The target is a NADAR domain-containing protein from Actinomycetes.

Target sequence: MTQHDSTPMFSGPLGFLSNFDETPFFVPQLGGEAASGEHAFNALKTLDPAEQRDVLAAPTPSLAKRQGRRVALRPGWDTGVRVWAMQRVLTAKYALPGLAQRLVDTGDLELVETNHWHDQFWGSCFCPRHEPVPGANMLGELTMAVRAHLSTVEGVSRD

Starting minibinder sequence: QELELLRSVVEWAIRFVKKKRRAGELDALANFLARLLGLKSPANVRRSGNRAEIELTDPDSGRRYRLRLSQRGDELEAEVEEVA

Predicted structure:
Amino acid sequence: MTQHDSTPMFSGPLGFLSNFDETPFFVPQLGGEAASGEHAFNALKTLDPAEQRDVLAAPTPSLAKRQGRRVALRPGWDTGVRVWAMQRVLTAKYALPGLAQRLVDTGDLELVETNHWHDQFWGSCFCPRHEPVPGANMLGELTMAVRAHLSTVEGVSRD
Amino acid sequence: QELELLRSVVEWAIRFVKKKRRAGELDALANFLARLLGLKSPANVRRSGNRAEIELTDPDSGRRYRLRLSQRGDELEAEVEEVA
């Protein structure tokens, strides 16, 4: 597997790790299917079932993200709940056996959501301004935690 | 189920911190876990000597958990329990 500095890591062979990957999965907290992680994450921004349905109905991950900017944010979203929400999204996504195996097959590879759109919380931006200041990479870290969980309790193994 | 996930996350975090750190392993672990678990406030993390305690509340279920971290020499340990 090859990663270029100018190309986001979650692309090509690792594209399944992107929240924009369009493999549908059931999300227990929403009581329904999300077309992508982006759909699921943005629907969890709100507690209003009608807003959740609108986000989940978006035709693309980009439109789900746009719709997500319009919802009434649930209490505590910006101070920590968004991390819990992303954990739920990733747990649900990697409950799919095919994706779970692909994730486990990444072994001990450090997973970093590199990007050019200045996201220093969920990923690490490579633009000249941000390149010397690594982002928090919360998406990568939570994904690696899910990978570790799958390796120990659900019986998915690389050995 | 949620308890088993938390235990797995803690075990992974211990290995991650040990691979990446030079000093202050307990503090690094506590800070890393707080970040991974979406904790809102430093008051959720209490440190005393070679021990740290993290309390958290699941924002969906309301269930409460306690993580007790300790360091003995080079070894980091953790216990995870649900609080009644």

Nothing here is measured in a lab: the structures are predicted, and each outcome is a model's judgment of the interface.

The first mutant carries two swaps in the binder, K20L and L56F, and is less likely to bind, by the model. In the starting design, loop residue K20 forms a salt bridge with the target's E110, and L56, on strand 2, rests against the target's W84. Leucine cannot keep that bridge, and phenylalanine needs more room than leucine. The mutant has no reliable predicted placement, and either swap could be responsible. The starting sequence remains the working design.

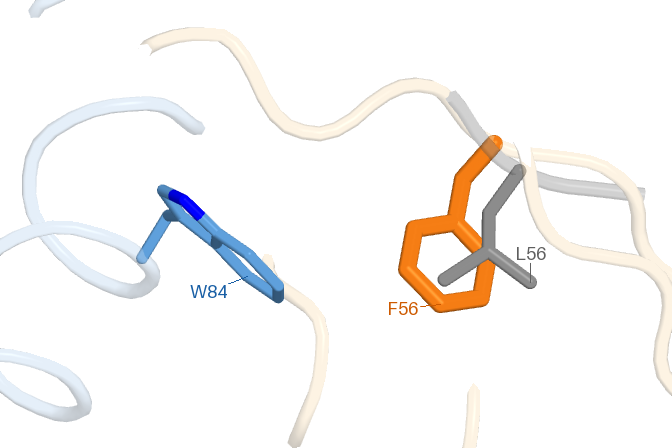
L56F beside the target's W84, with the old side chain in gray, the new one in orange and the target in blue. Only one of the repeated predictions is pictured each time, with dashes for its possible hydrogen bonds; the description keeps to bonds found in a majority of the models.

L39Y, in a binder loop, is disfavored by the calculation. L39 has no consistent contact with the target, and the tyrosine cannot be placed with confidence, so the contacts do not explain this result.

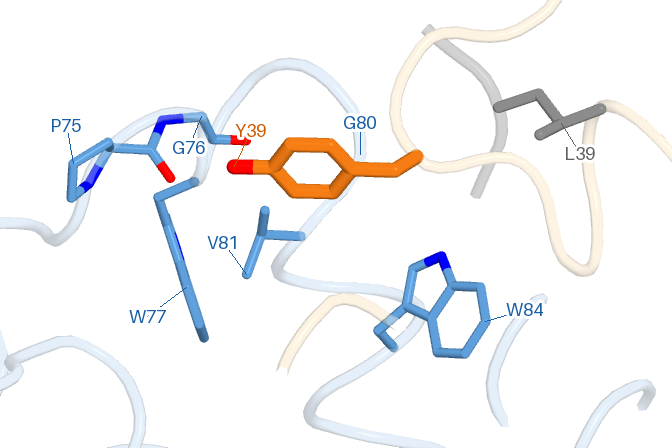
L39Y overlaid on the working design's pose, with target residues P75, G76, W77, G80, V81 and W84.

Pairing E2P with R35E makes binding far less likely, by the model. The binder's E2, on helix 1, forms a salt bridge with the target's R88, while R35, on helix 2, lies against the target's M138 and pairs with its E141. Proline removes the first charge pair, and glutamate would turn the second into two neighboring acids. Either could hurt, but the mutant's placement is uncertain and the effects cannot be separated.

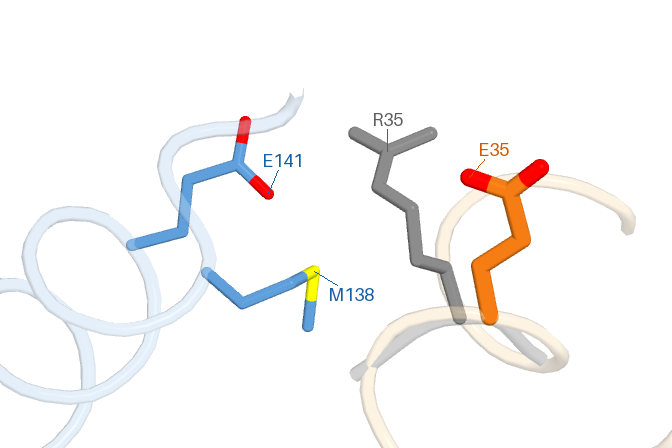
R35E overlaid on the working design's pose, with the target's M138 and E141.

The calculation disfavors L36A, on helix 2. The leucine sits against the target's E141, a reminder that a charged side chain also has carbons to pack against. The model finds no dependable pose for the mutant, but alanine is probably too short to cover the same surface.

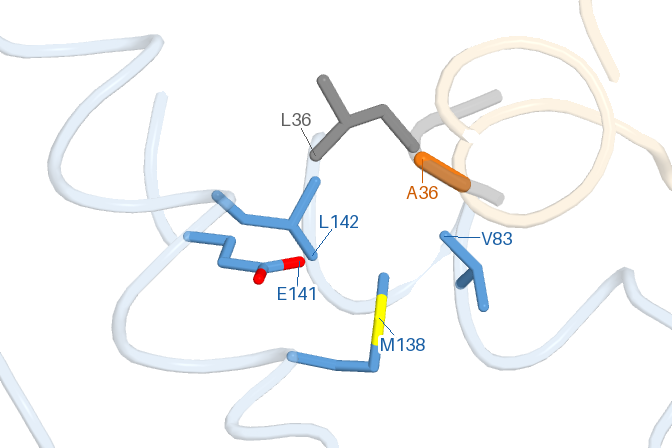
L36A superimposed on the working design's pose, near target residues V83, M138, E141 and L142.

With L5P, the binder is much less likely to bind, by the model. L5 lies on helix 1 against the target's H149. Proline lacks both leucine's reach and the backbone NH used in helical hydrogen bonding, so it may cost the contact and distort the helix. No trustworthy pose is available to confirm this.

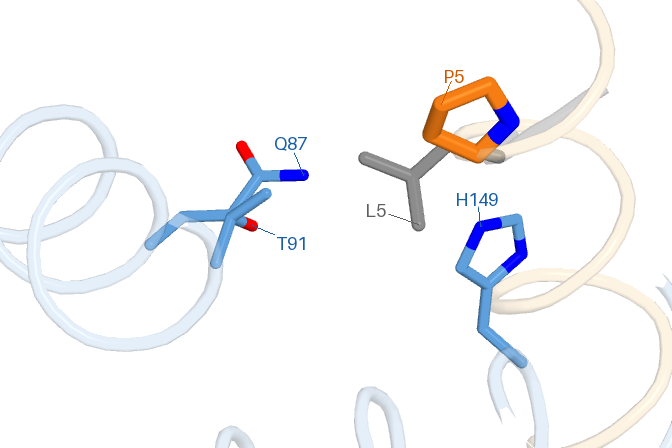
L5P overlaid on the working design's pose, with target residues Q87, T91 and H149.

R35K and L37V, both on helix 2, are together strongly disfavored by the calculation. R35 contacts the target's M138 and E141, and the backbone of L37 hydrogen bonds to the target's W84. Both swaps look conservative, yet lysine lacks arginine's broad, flat end group, and beta-branched valine suits a helix less well than leucine. Either might unsettle this stretch; the mutant's own contacts are unresolved.

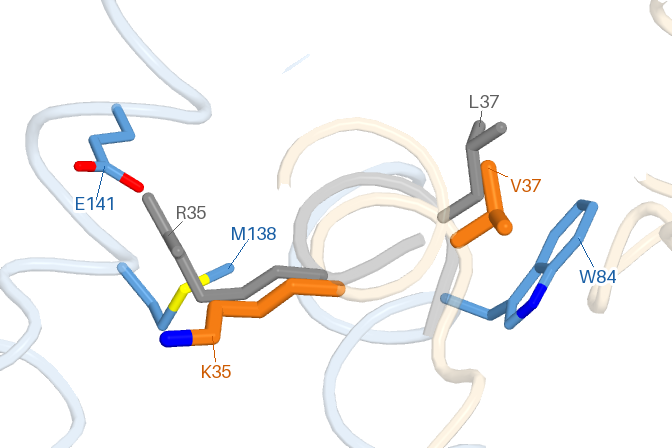
R35K and L37V superimposed on the working design's pose, with target residues W84, M138 and E141.

The next mutant combines E2W and W12M and is far less likely to bind, by the model. E2 supplies the salt bridge to the target's R88, and W12, farther along helix 1, covers the target's M144, A145 and A148. Small alanines leave room for a broad ring, which methionine would probably replace poorly. The charge at position 2 disappears too, however, and there is no reliable pose to help assign the loss.

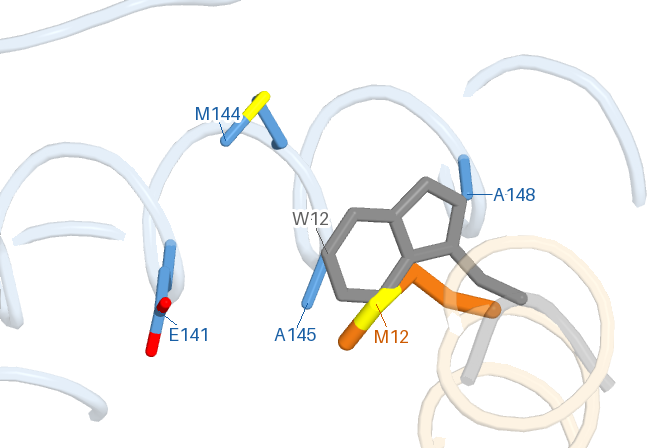
W12M overlaid on the working design's pose, with target residues E141, M144, A145 and A148.

The loop swap G38S is disfavored by the calculation, so the working design is still the starting sequence. G38 only brushes the target's T79, G80, V83 and W84. The serine's placement is uncertain; glycine may allow a backbone turn or a close approach that a side chain hinders.

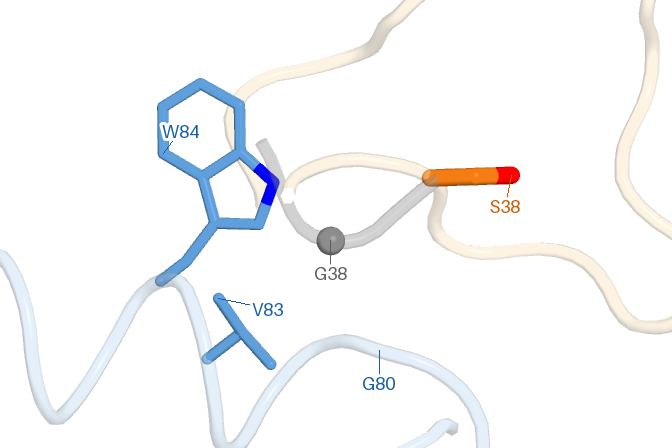
G38S near target residues G80, V83 and W84.

E4T with L56Y is more likely to bind, by the model, and both swaps enter the working design. On helix 1, T4 grazes the target's H149 just as E4 does, while Y56 touches the target's W84 more lightly than L56. Other contacts shift: the binder's D58 gains a hydrogen bond to W84, and its D60 settles against that ring. The binder also loses the backbone bond from L37 to W84, the contact of K40 with the target's T79, and the bridge from D60 to the target's R74. The rearrangement around W84 may help, but this mutant alone credits neither swap.

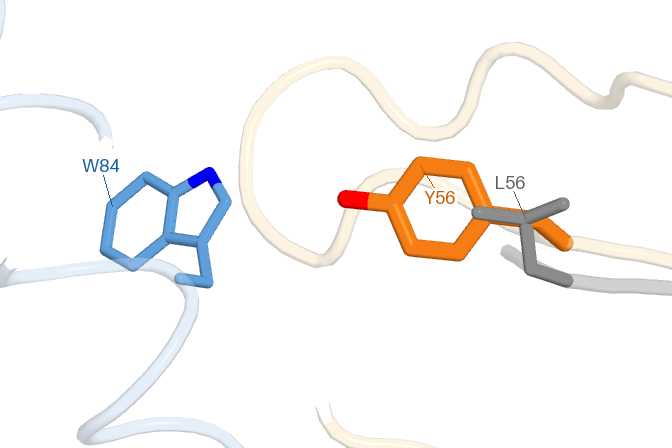
L56Y beside the target's W84.

T4E, which restores the glutamate while keeping Y56, is heavily disfavored by the calculation. Threonine therefore matters in this background, and it stays. Its faint contact with the target's H149 does not explain so large an effect, and the mutant has no dependable pose for comparison.

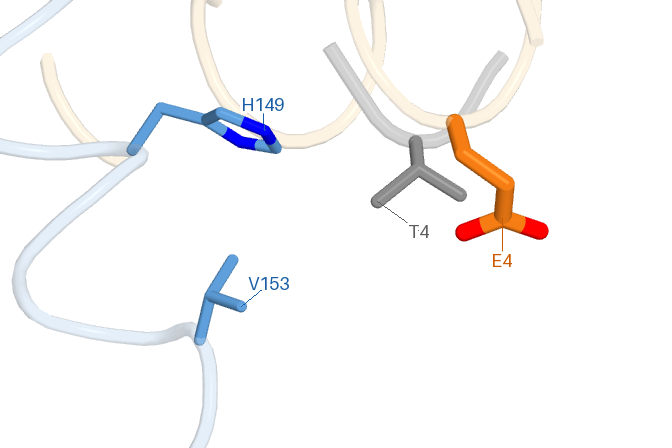
T4E with target residues H149 and V153.

Binding becomes far less likely, by the model, with the loop swap D60S. In the working design, D60 lies against the target's W84. Serine is shorter and uncharged, so it may give up that contact or change how the loop sits, though its position cannot be predicted with confidence.

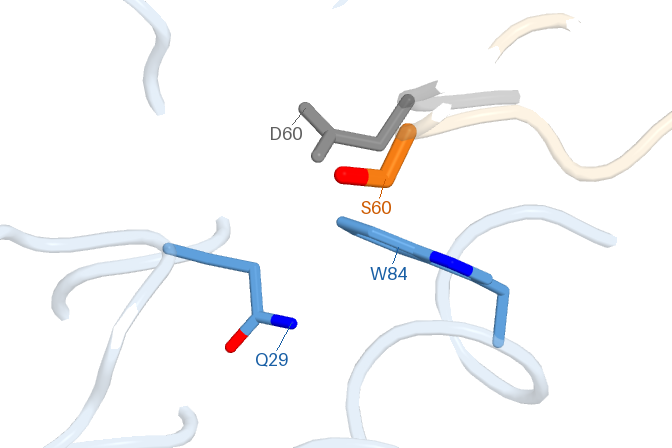
D60S overlaid on the working design's pose, with target residues Q29 and W84.

F16K, on helix 1, is strongly favored by the calculation and joins the working design. The phenylalanine makes no lasting contact with the target, whereas lysine forms salt bridges with the target's E110 and E141. A positive charge appears to suit this acidic patch well enough to outweigh the accompanying loss of the bridges from binder E2 to target R88 and from binder R35 to target E141.

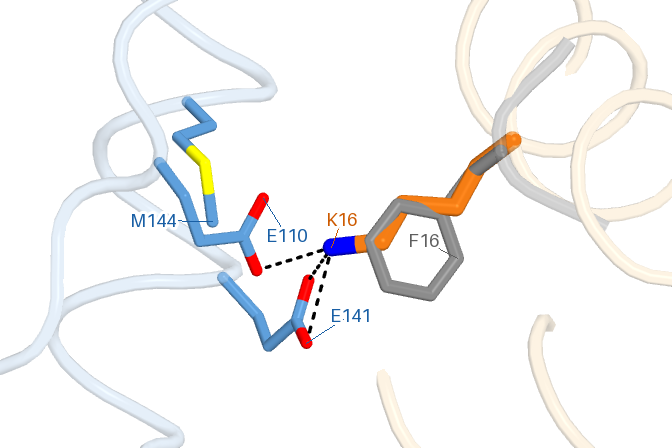
F16K with target residues E110, E141 and M144.

The L36S mutant is much less likely to bind, by the model. In the current working design, L36 lightly touches the target's V83, M138, E141 and L142; serine keeps faint contact with all but E141. That small difference hardly accounts for the outcome, but a short polar side chain is plausibly a poor match for these mostly nonpolar neighbors.

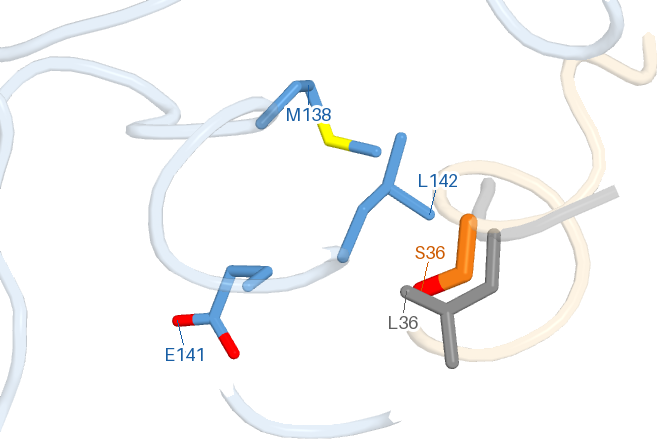
L36S among target residues M138, E141 and L142.

Swapping in R15V and K16R on helix 1 leaves the binder about as likely to bind, by the model. Valine loses the glancing contact of R15 with the target's A148. R16 keeps the bridges to the target's E110 and E141 and also leans on its M144. This suggests that either positive residue can serve at position 16, although the swaps could offset each other. The working design keeps R15 and K16.

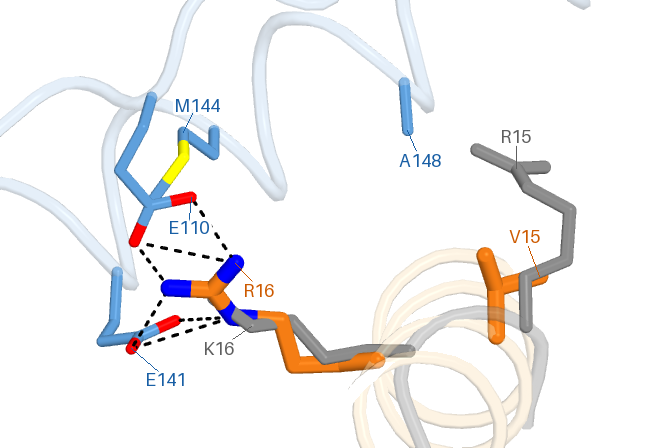
K16R and R15V with target residues E110, E141, M144 and A148.

The calculation strongly disfavors S8Y combined with L36N. S8, on helix 1, sits against the target's H149 and hydrogen bonds to it, a close fit that tyrosine may be too large to reproduce. Asparagine, like serine, brings a polar group to binder position 36. Both explanations are tentative, since the swaps come together and yield no reliable pose.

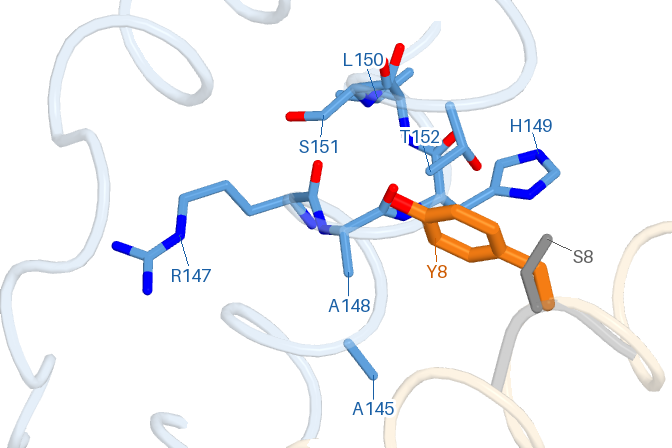
S8Y superimposed on the working design's pose, with nearby target residues including A145, A148, H149 and T152.

L36F makes binding far less likely, by the model. Where leucine touches the target only lightly, phenylalanine presses against its E141, L142 and A145, so closer contact is no guarantee of a better prediction. Taken with the alanine and serine mutants, this suggests that the site wants a nonpolar side chain of leucine's particular size and shape.

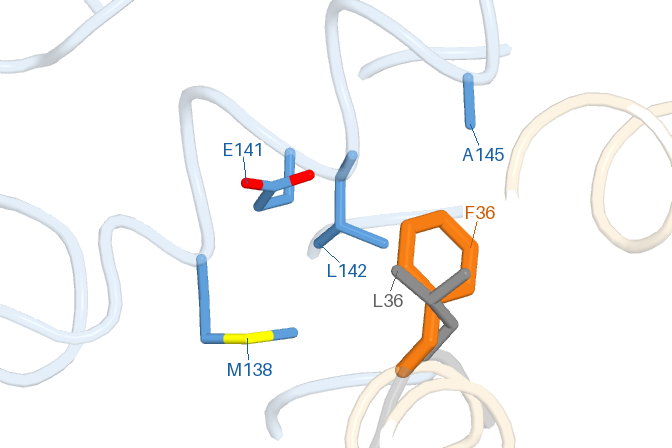
L36F among target residues M138, E141, L142 and A145.

L5F is favored by the calculation and is carried into the working design. Leucine contacts the target's Q87 and H149; phenylalanine keeps both and also reaches its V146, probably filling this part of the surface more fully. Elsewhere, binder E2 regains its bridge to target R88 as binder D58 loses its own, and binder K40 again meets target T79.

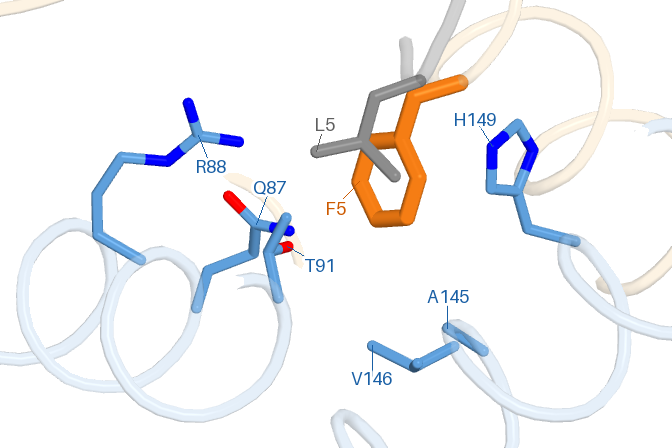
L5F with target residues Q87, R88, T91, A145, V146 and H149.

A mutant with F5N and R35L is far less likely to bind, by the model. Asparagine gives up the ring's packing against the target's Q87, V146 and H149 and only skims its Q87, R88 and T91. L35 rests on the target's M138, which R35 merely grazes. Along helix 1, the binder's E2, T4 and W12 lose contacts with the target's R88, V153 and A148, respectively, although W12 gains a hydrogen bond to target E141 and binder D58 pairs again with R88. The pattern suggests a less well seated helix 1, but neither swap is isolated, and neither is kept.

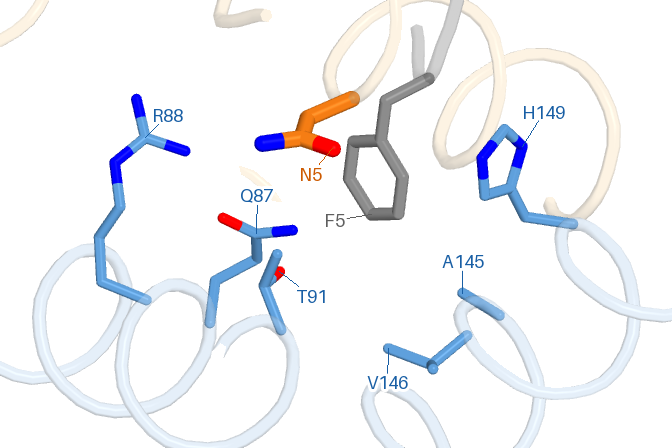
F5N with target residues Q87, R88, T91, A145, V146 and H149.

The best design overall carries E4T, L5F, F16K and L56Y. It is far more likely to bind than the starting design, by the model, and its interface is predicted with confidence.

Final sequence: QELTFLRSVVEWAIRKVKKKRRAGELDALANFLARLLGLKSPANVRRSGNRAEIEYTDPDSGRRYRLRLSQRGDELEAEVEEVA

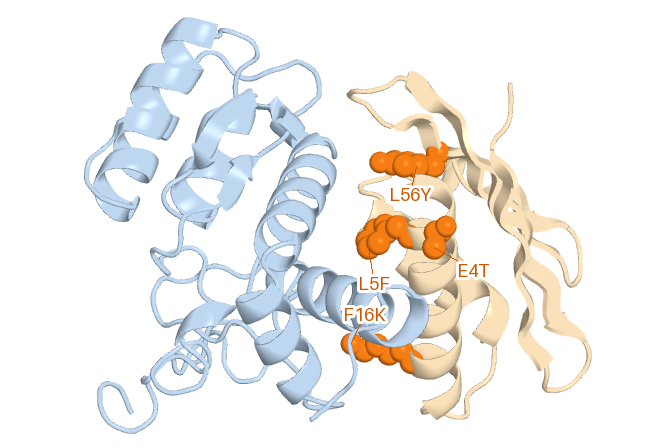
The whole final complex, with the target in pale blue, the binder in pale orange and the side chains that differ from the start as orange spheres.

For this target, the predictions favor a binder whose helix 1 combines aromatic packing with well-placed charges. Phenylalanine at position 5 covers the target's Q87, V146 and H149, serine at 8 hydrogen bonds to H149, and tryptophan at 12 lies over the target's M144, A145 and A148. A positive side chain at 16 pairs with the target's E110 and E141, and glutamate at 2 with its R88. Threonine at 4, which ends up against the target's V153, is preferred to glutamate. The support for positions 2, 8 and 12 is less direct, since they change only in paired swaps.

On helix 2, the binder's F32 and L36 lie against the target's E141, and leucine is favored over every alternative tried at 36. The binder's D58, P59 and D60 gather around the target's W84, while its K40 meets the target's T79. Y56 is retained, with no separate evidence of a benefit. The predictions argue against proline at binder position 5, against small, polar or aromatic replacements at 36, and against serine at 38 or 60 or tyrosine at 39. Replacing R35 also calls for caution, as every mutant that does so is strongly disfavored, though always alongside another swap.